# Shaping a nanobody against a bacterial response regulator

The starting design is a nanobody resting against the helices and a neighbouring loop of a bacterial response regulator.

Target: MKPVILVIDDQKDERKLVRLLLRQYDCELVEASGAREGLEAARKRSPRLILIDHNMPGMSGYDAVFEMRQDALLRNTPVIMLTSRKFDPGFKEYMGMQGVSFLAKPVQAGTLVSTLTGLIGPLAKARPAGAPPAVPAAG

Starting design: QVQLVESGGGLVQPGGSLRLSCAASRSNFGNNLNGWYRQAPGKERESVASHFGRFPPVYADSVKGRFTISRDNAKNTVYLQMNSLKPEDTAVYYCTTFDVRTDESSWGQGTQVTVSS

Modelled complex:
């Protein structure tokens, strides 16, 4: 069974970037445009990993992670928080103890894949037949 | 900017207890990382305990099981209960806050804790 990865971000272009970066891998990407939609999708799809933007209208990425940690189905699901902001190292370390890793925006293929691999193991490559060309890696 | 004022430090015998308090000038608990750091003479500051929002607290290994961070939202006050104190705990203790929405940090002036017979 191929892994399910969930991306939660209110900005369509950010979700599209993640989708393009992951097309070369044999995984199913589920998208959500806000925290509540994302929590519902997470409960329904049981993703192996969640990518979430830290700053969203209504419920923040932090509040969404807290809700996940209260939910028996999602308590141990690894989270990568996507942000363009620099945070205090102490805050990053604190959130690391809560099962949250941080990645800088804009998301790059190399760092995304290496971080995913560290958290859930390597992803198999997608089969190339009939698939559109992958977006070229930045390097 | 949030102002932080520590109190409750002093001289205590090994094995004793102290409770430090950190009063904040305004409420900041829901969106702030609240923490306690300490600095012994000639050493770098180190994190002792921290707490963000509704997440569980995190402690340094050297104090785990002996120290407890807590808060009273009505009083805008963060506490550090220190039990089974050791001479190695002797330091100036600082209360800190980091606002995750603004990336702003605030530090108190510190309170001395001395553990000595």
């Amino acid at each position: 069974m191929k892994p399910v990865i969930l991306v939660i971000d209110d900005q369509k272009d950010e979700r599209k970037l993640v989708r393009l970066l992951l097309r070369q891998y044999d995984c199913e990407l589920v998208e959500a445009s806000g925290a509540r939609e994302g929590l519902e999708a997470a409960r329904k799809r049981s993703p192996r990993l969640i990518l979430i933007d830290h700053n969203m209208p209504g419920m923040s990425g932090y509040d969404a992670v807290f809700e996940m940690r209260q939910d028996a189905l999602l308590r141990n699901t690894p989270v990568i928080m996507l942000t363009s902001r620099k945070f205090d190292p102490g805050f990053k370390e604190y959130m690391g103890m809560q099962g949250v890793s941080f990645l800088a925006k804009p998301v790059q293929a190399g760092t995304l894949v290496s971080t995913l691999t560290g958290l859930i193991g390597p992803l198999a490559k997608a089969r190339p037949a009939g698939a559109p060309p992958a977006v070229p890696a930045a390097g | 900017q949030v102002q932080l004022v520590e109190s409750g430090g002093g001289l205590v015998q090994p094995g004793g207890s102290l409770r430090l308090s950190c009063a904040a000038s305004r409420s900041n608990f829901g969106n702030n990382l609240n923490g306690w750091y300490r600095q012994a003479p000639g050493k770098e500051r180190e994190s002792v305990a921290s707490h963000f929002g509704r997440f569980p607290p995190v402690y340094a290994d050297s104090v785990k099981g002996r120290f407890t961070i807590s808060r009273d939202n009505a009083k805008n006050t963060v506490y550090l209960q220190m039990n089974s104190l050791k001479p190695e705990d002797t330091a100036v203790y600082y209360c800190t806050t980091f606002d995750v929405r603004t990336d702003e940090s605030s530090w108190g002036q510190g309170t001395q804790v001395t553990v000595s017979s």

The binder's Leu33, Phe52, Phe55 and Val58 cover a hydrophobic patch that includes target Phe66, Phe91, Tyr94 and Met95. Its CDR3 loop meets the target loop from Arg85 to Asp88.

Numbering is sequential along each chain, following no antibody scheme. All structures and binding outcomes are computational estimates, and none has been measured. Each design is compared with the best so far, called the parent sequence.

## p.Phe55Leu + p.Phe98Tyr

Binder Phe55 touches target Val65, Phe66, Tyr94, Met95 and Gln98; binder Phe98 meets target Phe87, Asp88 and Phe91. Does this design show enhanced predicted affinity?

Result: Yes, and both replacements are kept. Leu55 trades target Val65 for Arg69 and makes a backbone hydrogen bond to Tyr94. The Tyr98 hydroxyl bonds to the target's Asp88 backbone. Either bond may help.

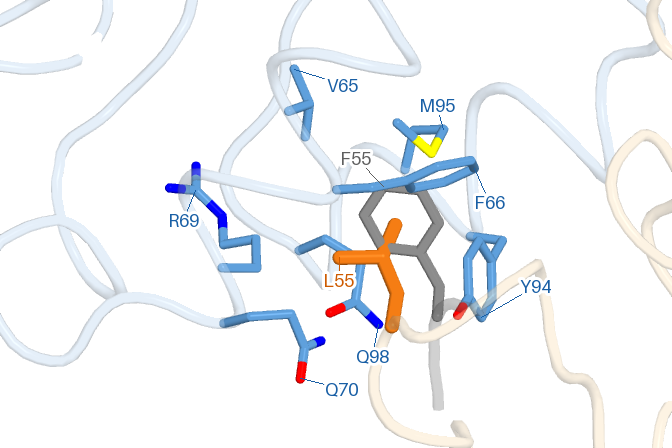
p.Phe55Leu (old side chain gray, new orange) among target Phe66, Arg69 and Tyr94 (blue). In every panel, a dashed line is a polar contact in that particular model; the text goes by what most predictions agree on, which may be fewer bonds.

## p.Leu33Val + p.Tyr98Arg

Binder Leu33 lies against target Phe91 and Tyr94, and binder Tyr98 against Asp88 and Phe91. How does predicted affinity change?

Result: It falls sharply, so the parent sequence stays. No reliable pose emerges, leaving no contacts to explain the loss.

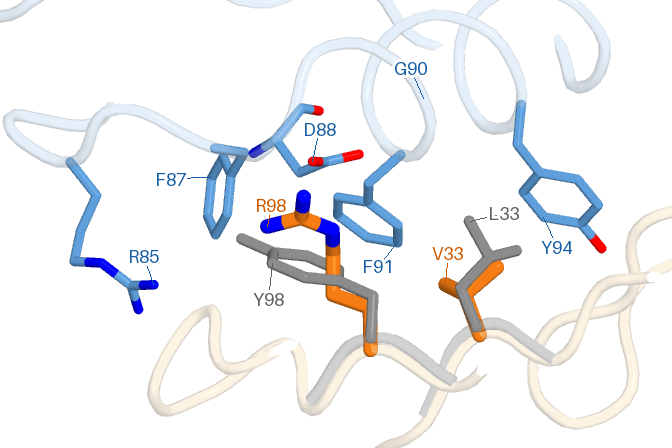
p.Leu33Val + p.Tyr98Arg laid onto the parent's pose, near target Asp88, Phe91 and Tyr94.

## p.Leu33Phe + p.Arg101Glu

Binder Leu33 contacts target Phe91 and Tyr94, while binder Arg101 grazes Tyr62 and Arg85. If I introduce these replacements, does predicted binding go down?

Result: No, it goes up, and both carry forward. Phe33 additionally reaches target Gly90, and Glu101 forms a backbone hydrogen bond to target Arg85. Fuller packing or relief of charge repulsion could contribute.

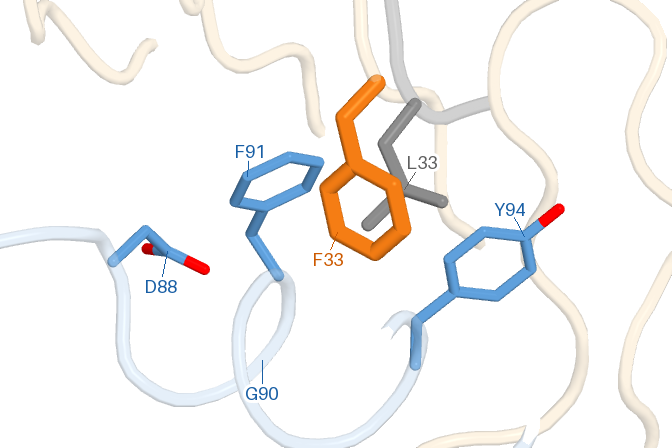
p.Leu33Phe beside target Gly90, Phe91 and Tyr94.

## p.Ser50Arg + p.Leu55Ile

Binder Ser50 brushes target Tyr94, and binder Leu55 nestles among Phe66, Tyr94 and Met95. Is this design expected to keep, gain or lose binding?

Result: It is likely to lose heavily and is discarded. Its pose is uncertain; a bulky arginine or a β-branched isoleucine might fit poorly here.

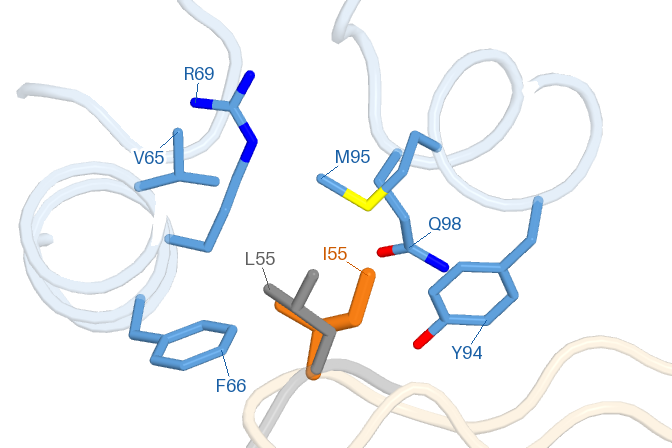
p.Leu55Ile laid onto the parent's pose, near target Phe66, Tyr94 and Met95.

## p.Gly53Pro + p.Thr102Arg

Binder Gly53 and Thr102 only skim target Phe66 and Arg85, respectively. Is predicted affinity enhanced over the parent sequence?

Result: No, it is comparable, and neither is kept. Pro53 remains peripheral and Arg102 finds no lasting partner. Gains and losses elsewhere may cancel.

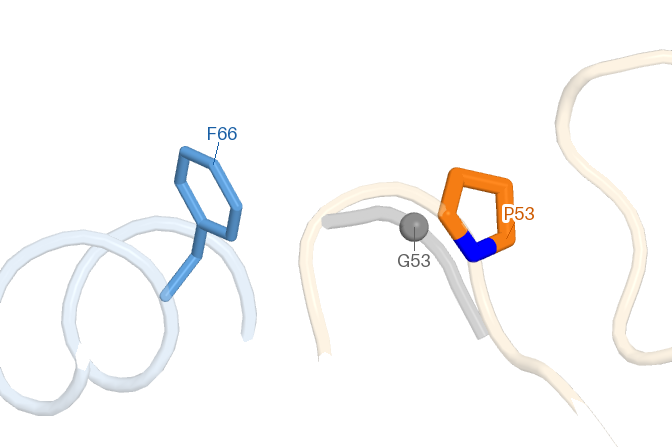
p.Gly53Pro beside target Phe66.

## p.Phe52Leu + p.Ser105Thr

Binder Phe52 contacts target Tyr62, Phe66, Phe91, Tyr94 and Met95; binder Ser105 hydrogen-bonds to Asp88. What happens to predicted affinity?

Result: It holds steady, and the parent sequence remains. Leu52 loses target Met95 and a backbone bond to Tyr94, while Thr105 still bonds to target Asp88. New hydrogen bonds from binder Tyr98 may compensate.

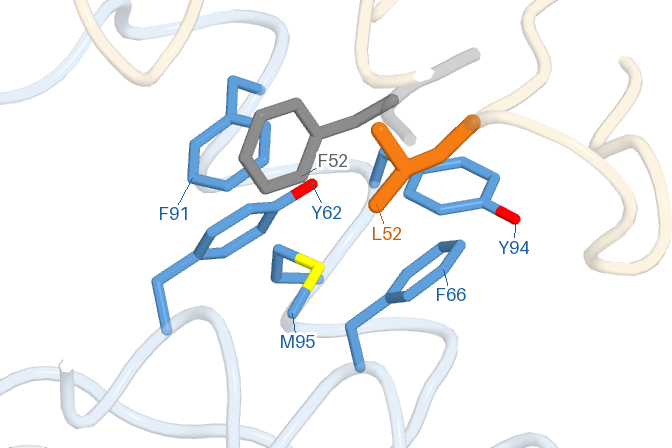
p.Phe52Leu among target Tyr62, Phe66, Phe91, Tyr94 and Met95.

## p.Pro56Lys + p.Asp103Asn

Binder Pro56 makes backbone hydrogen bonds to target Tyr94 and Gln98; binder Asp103 lightly touches the target loop. If I make these replacements, does modelled binding drop?

Result: No, it rises, and both are adopted. Lys56 preserves the backbone bonds, Asn103 bonds to the target's Lys86 backbone, and binder Tyr98 regains its bond to Asp88, absent in the parent. Removing a negative charge near target Asp88 may help, though neither replacement is tested alone.

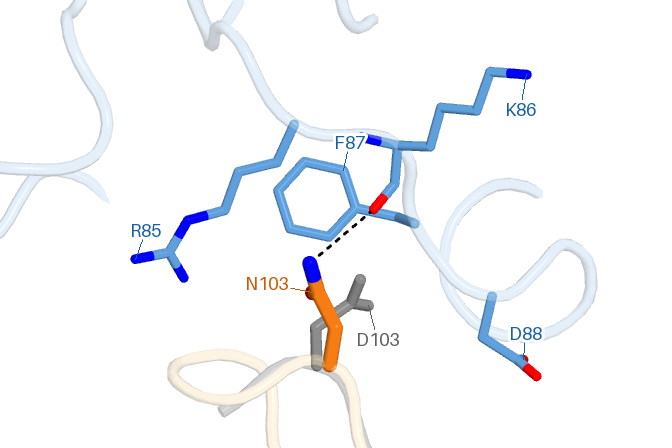
p.Asp103Asn beside target Arg85, Lys86, Phe87 and Asp88.

## p.Arg54Gly + p.Lys56Pro

Binder Arg54 rests on target Phe66, forms a salt bridge with Glu67 and hydrogen-bonds to Gln70. Binder Lys56 makes backbone bonds to target Tyr94 and Gln98. Should we expect binding to be kept, gained or lost?

Result: Some binding is likely lost, so the parent sequence stands. Pro56 retains the backbone bonds, but Gly54 offers only a backbone bond to target Gln70. The missing arginine side chain is a plausible cause.

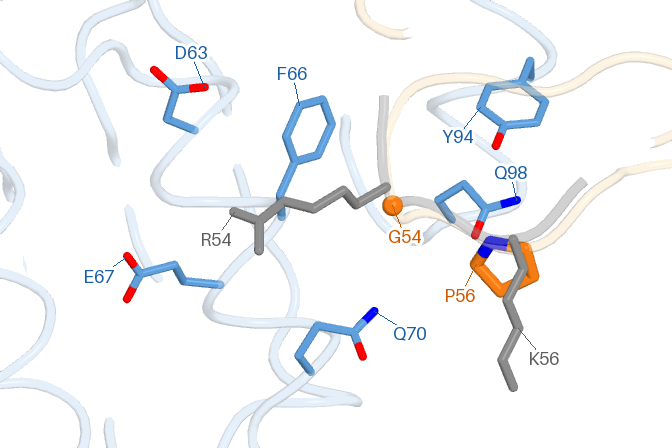
p.Arg54Gly + p.Lys56Pro near target Glu67, Gln70, Tyr94 and Gln98.

## p.Arg54Gly + p.Glu101Arg

Binder Arg54 engages target Phe66, Glu67 and Gln70; binder Glu101 has a backbone bond to Arg85. Does this design show enhanced computed affinity?

Result: No, it is diminished, and neither replacement stays. Gly54 scarcely reaches target Gln70, and Arg101 loses the bond to target Arg85. Both changes remove favorable charge pairings, which may explain the decline.

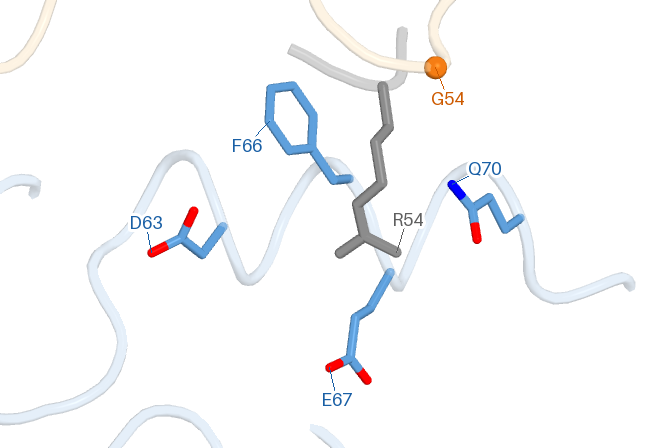
p.Arg54Gly beside target Phe66, Glu67 and Gln70.

## p.Phe52Leu + p.Ser105Lys

Binder Phe52 spans the hydrophobic patch, while binder Ser105 now only grazes target Asp88. How does predicted affinity respond?

Result: It falls, and the design is set aside. Lys105 gains a salt bridge with target Asp88, but Leu52 loses target Tyr62, Phe91 and Met95, and binder Arg54 loses its polar contacts. These losses apparently outweigh the gain.

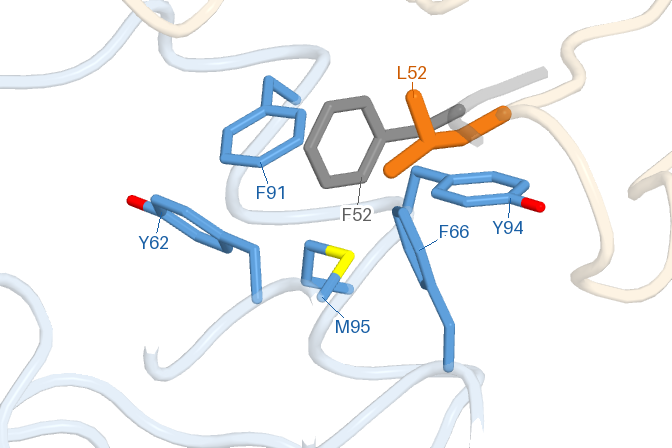
p.Phe52Leu with target Tyr62, Phe66, Phe91, Tyr94 and Met95.

## p.Phe52Trp + p.Tyr98Phe

Besides their ring contacts, binder Phe52 and Tyr98 make hydrogen bonds to target Tyr94 and Asp88, respectively. If I replace both rings, does predicted binding go down?

Result: Yes, it drops steeply, and the parent sequence stays. Trp52 touches the same residues, but both hydrogen bonds disappear, as does the salt bridge from binder Arg54. Aromatic character alone seems insufficient.

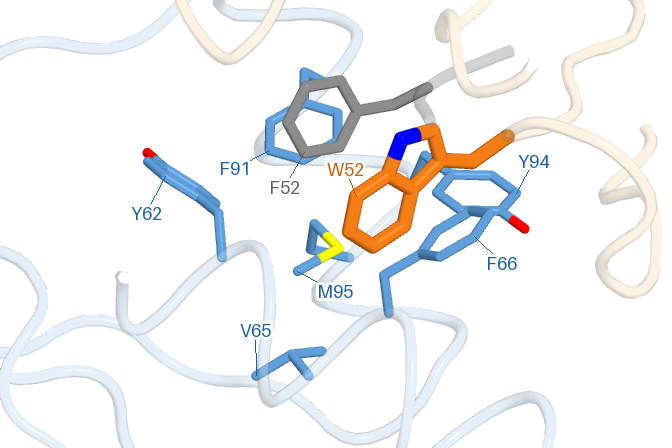
p.Phe52Trp among target Tyr62, Phe66, Phe91 and Tyr94.

## p.Gly53Leu + p.Lys56Pro

Binder Gly53 skims target Phe66; binder Lys56 has backbone bonds to Tyr94 and Gln98. Is this design expected to keep, gain or lose binding?

Result: It is likely to lose binding and is dropped. Pro56 keeps those bonds, and Leu53 merely brushes target Tyr62. Binder Arg54 loses its bonds to target Glu67 and Gln70, perhaps because the loop shifts.

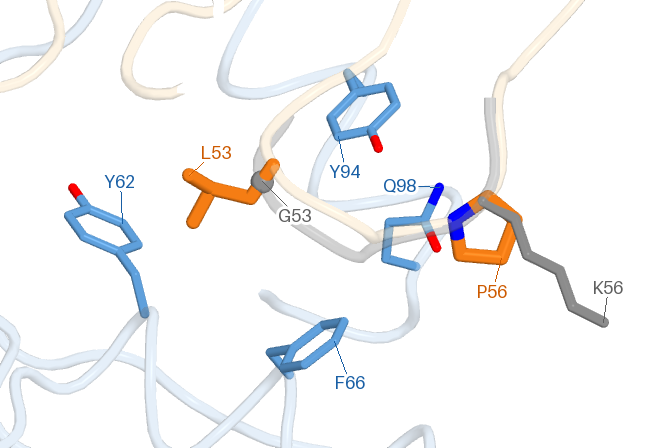
p.Gly53Leu + p.Lys56Pro near target Tyr62, Phe66, Tyr94 and Gln98.

## p.Ser50Asp + p.Gly53Phe

Binder Ser50 and Gly53 have only glancing contact with target Tyr94 and Phe66, respectively. Is modelled affinity enhanced?

Result: No, it is diminished, and neither is kept. Asp50 presses against target Tyr94, and Phe53 against target Tyr62 and Asp63. Binder Arg54 leaves target Glu67 and Gln70 for Asp63, possibly a poorer arrangement.

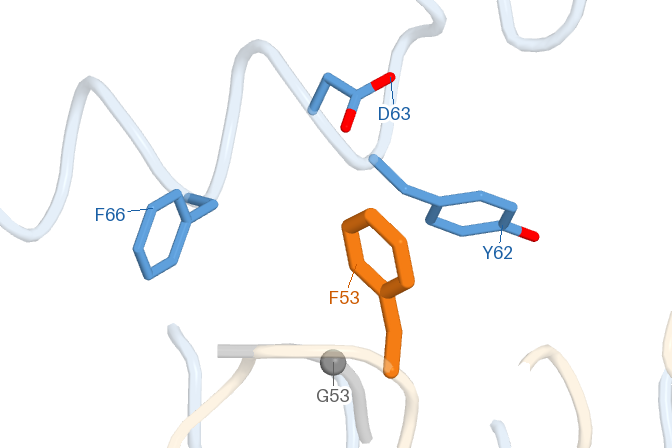
p.Gly53Phe beside target Tyr62, Asp63 and Phe66.

## p.Phe33Ile + p.Tyr98His

Binder Phe33 covers target Gly90, Phe91 and Tyr94; binder Tyr98 contacts Phe87, Asp88 and Phe91. What change in affinity is predicted?

Result: A large fall, so the parent sequence remains. Ile33 loses target Gly90, and His98 retains only target Asp88, without the hydrogen bond. Thinner packing around target Phe91 probably contributes.

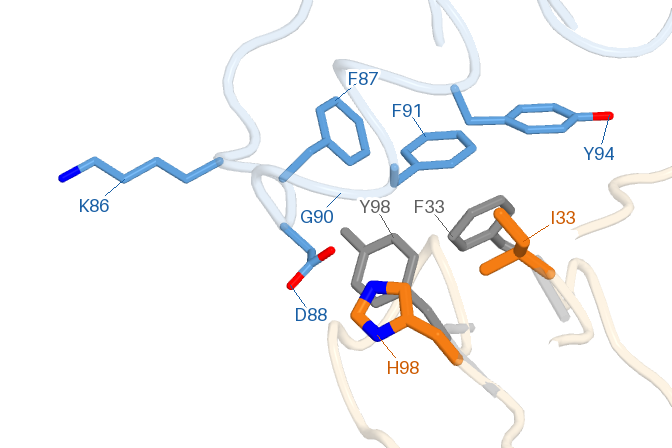
p.Phe33Ile + p.Tyr98His near target Phe87, Asp88, Gly90 and Phe91.

## p.Gly53Leu + p.Leu55Phe

Binder Gly53 borders target Phe66; binder Leu55 contacts Phe66, Arg69, Tyr94, Met95 and Gln98. If I enlarge both, does computed binding go down?

Result: Yes, and neither carries forward. Both new side chains reach target Tyr62, but Phe55 loses target Arg69, and binder Arg54 loses its bond to Gln70. The added bulk may displace CDR2.

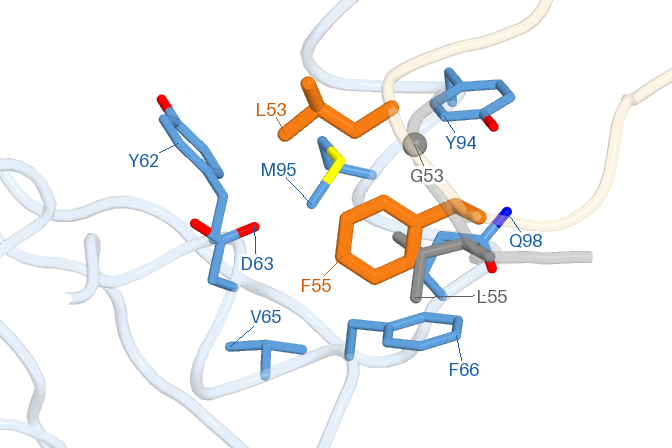
p.Gly53Leu + p.Leu55Phe among target Tyr62, Phe66, Tyr94 and Met95.

## p.Lys56Thr + p.Tyr98Glu

Binder Lys56 bonds to target Tyr94 and Gln98; binder Tyr98 lies against Phe87, Asp88 and Phe91. Should this design keep, gain or lose binding?

Result: It is predicted to lose binding and is discarded. Thr56 preserves the backbone bonds. Glu98 loses target Phe91 and places a negative charge beside target Asp88, a likely source of repulsion.

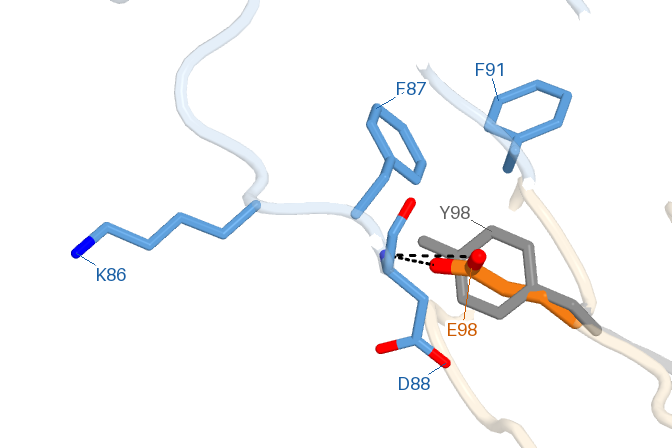
p.Tyr98Glu beside target Phe87, Asp88 and Phe91.

## What this target wants

The best design carries p.Leu33Phe + p.Phe55Leu + p.Pro56Lys + p.Phe98Tyr + p.Arg101Glu + p.Asp103Asn. Its predicted binding is far better than the starting design's, and its interface is confidently modelled.

Final design: QVQLVESGGGLVQPGGSLRLSCAASRSNFGNNFNGWYRQAPGKERESVASHFGRLKPVYADSVKGRFTISRDNAKNTVYLQMNSLKPEDTAVYYCTTYDVETNESSWGQGTQVTVSS

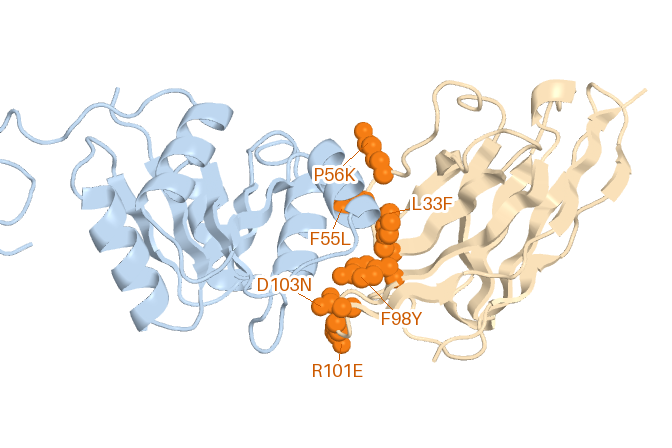
The final complex, with the target pale blue, the binder pale orange and changed side chains as orange spheres.

The predictions favor a hydrophobic core of binder Phe33, Phe52, Leu55 and Val58 around target Tyr94. Beside it, binder Arg54 supplies a long, positive side chain for target Glu67 and Gln70. At the target loop, they favor binder Tyr98 for its ring and hydroxyl, Val100 and Glu101 for backbone bonds, and a neutral amide at 103. Binder position 56 keeps its backbone bonds with every residue tried.

Because replacements come in pairs, individual roles remain inferences. The predictions disfavor binders with β-branched residues at 33 or 55, charges at 50, tryptophan at 52, leucine or phenylalanine at 53, glycine at 54, or any tested substitute for Tyr98. Leucine at 52 is tolerated in only one of its two settings.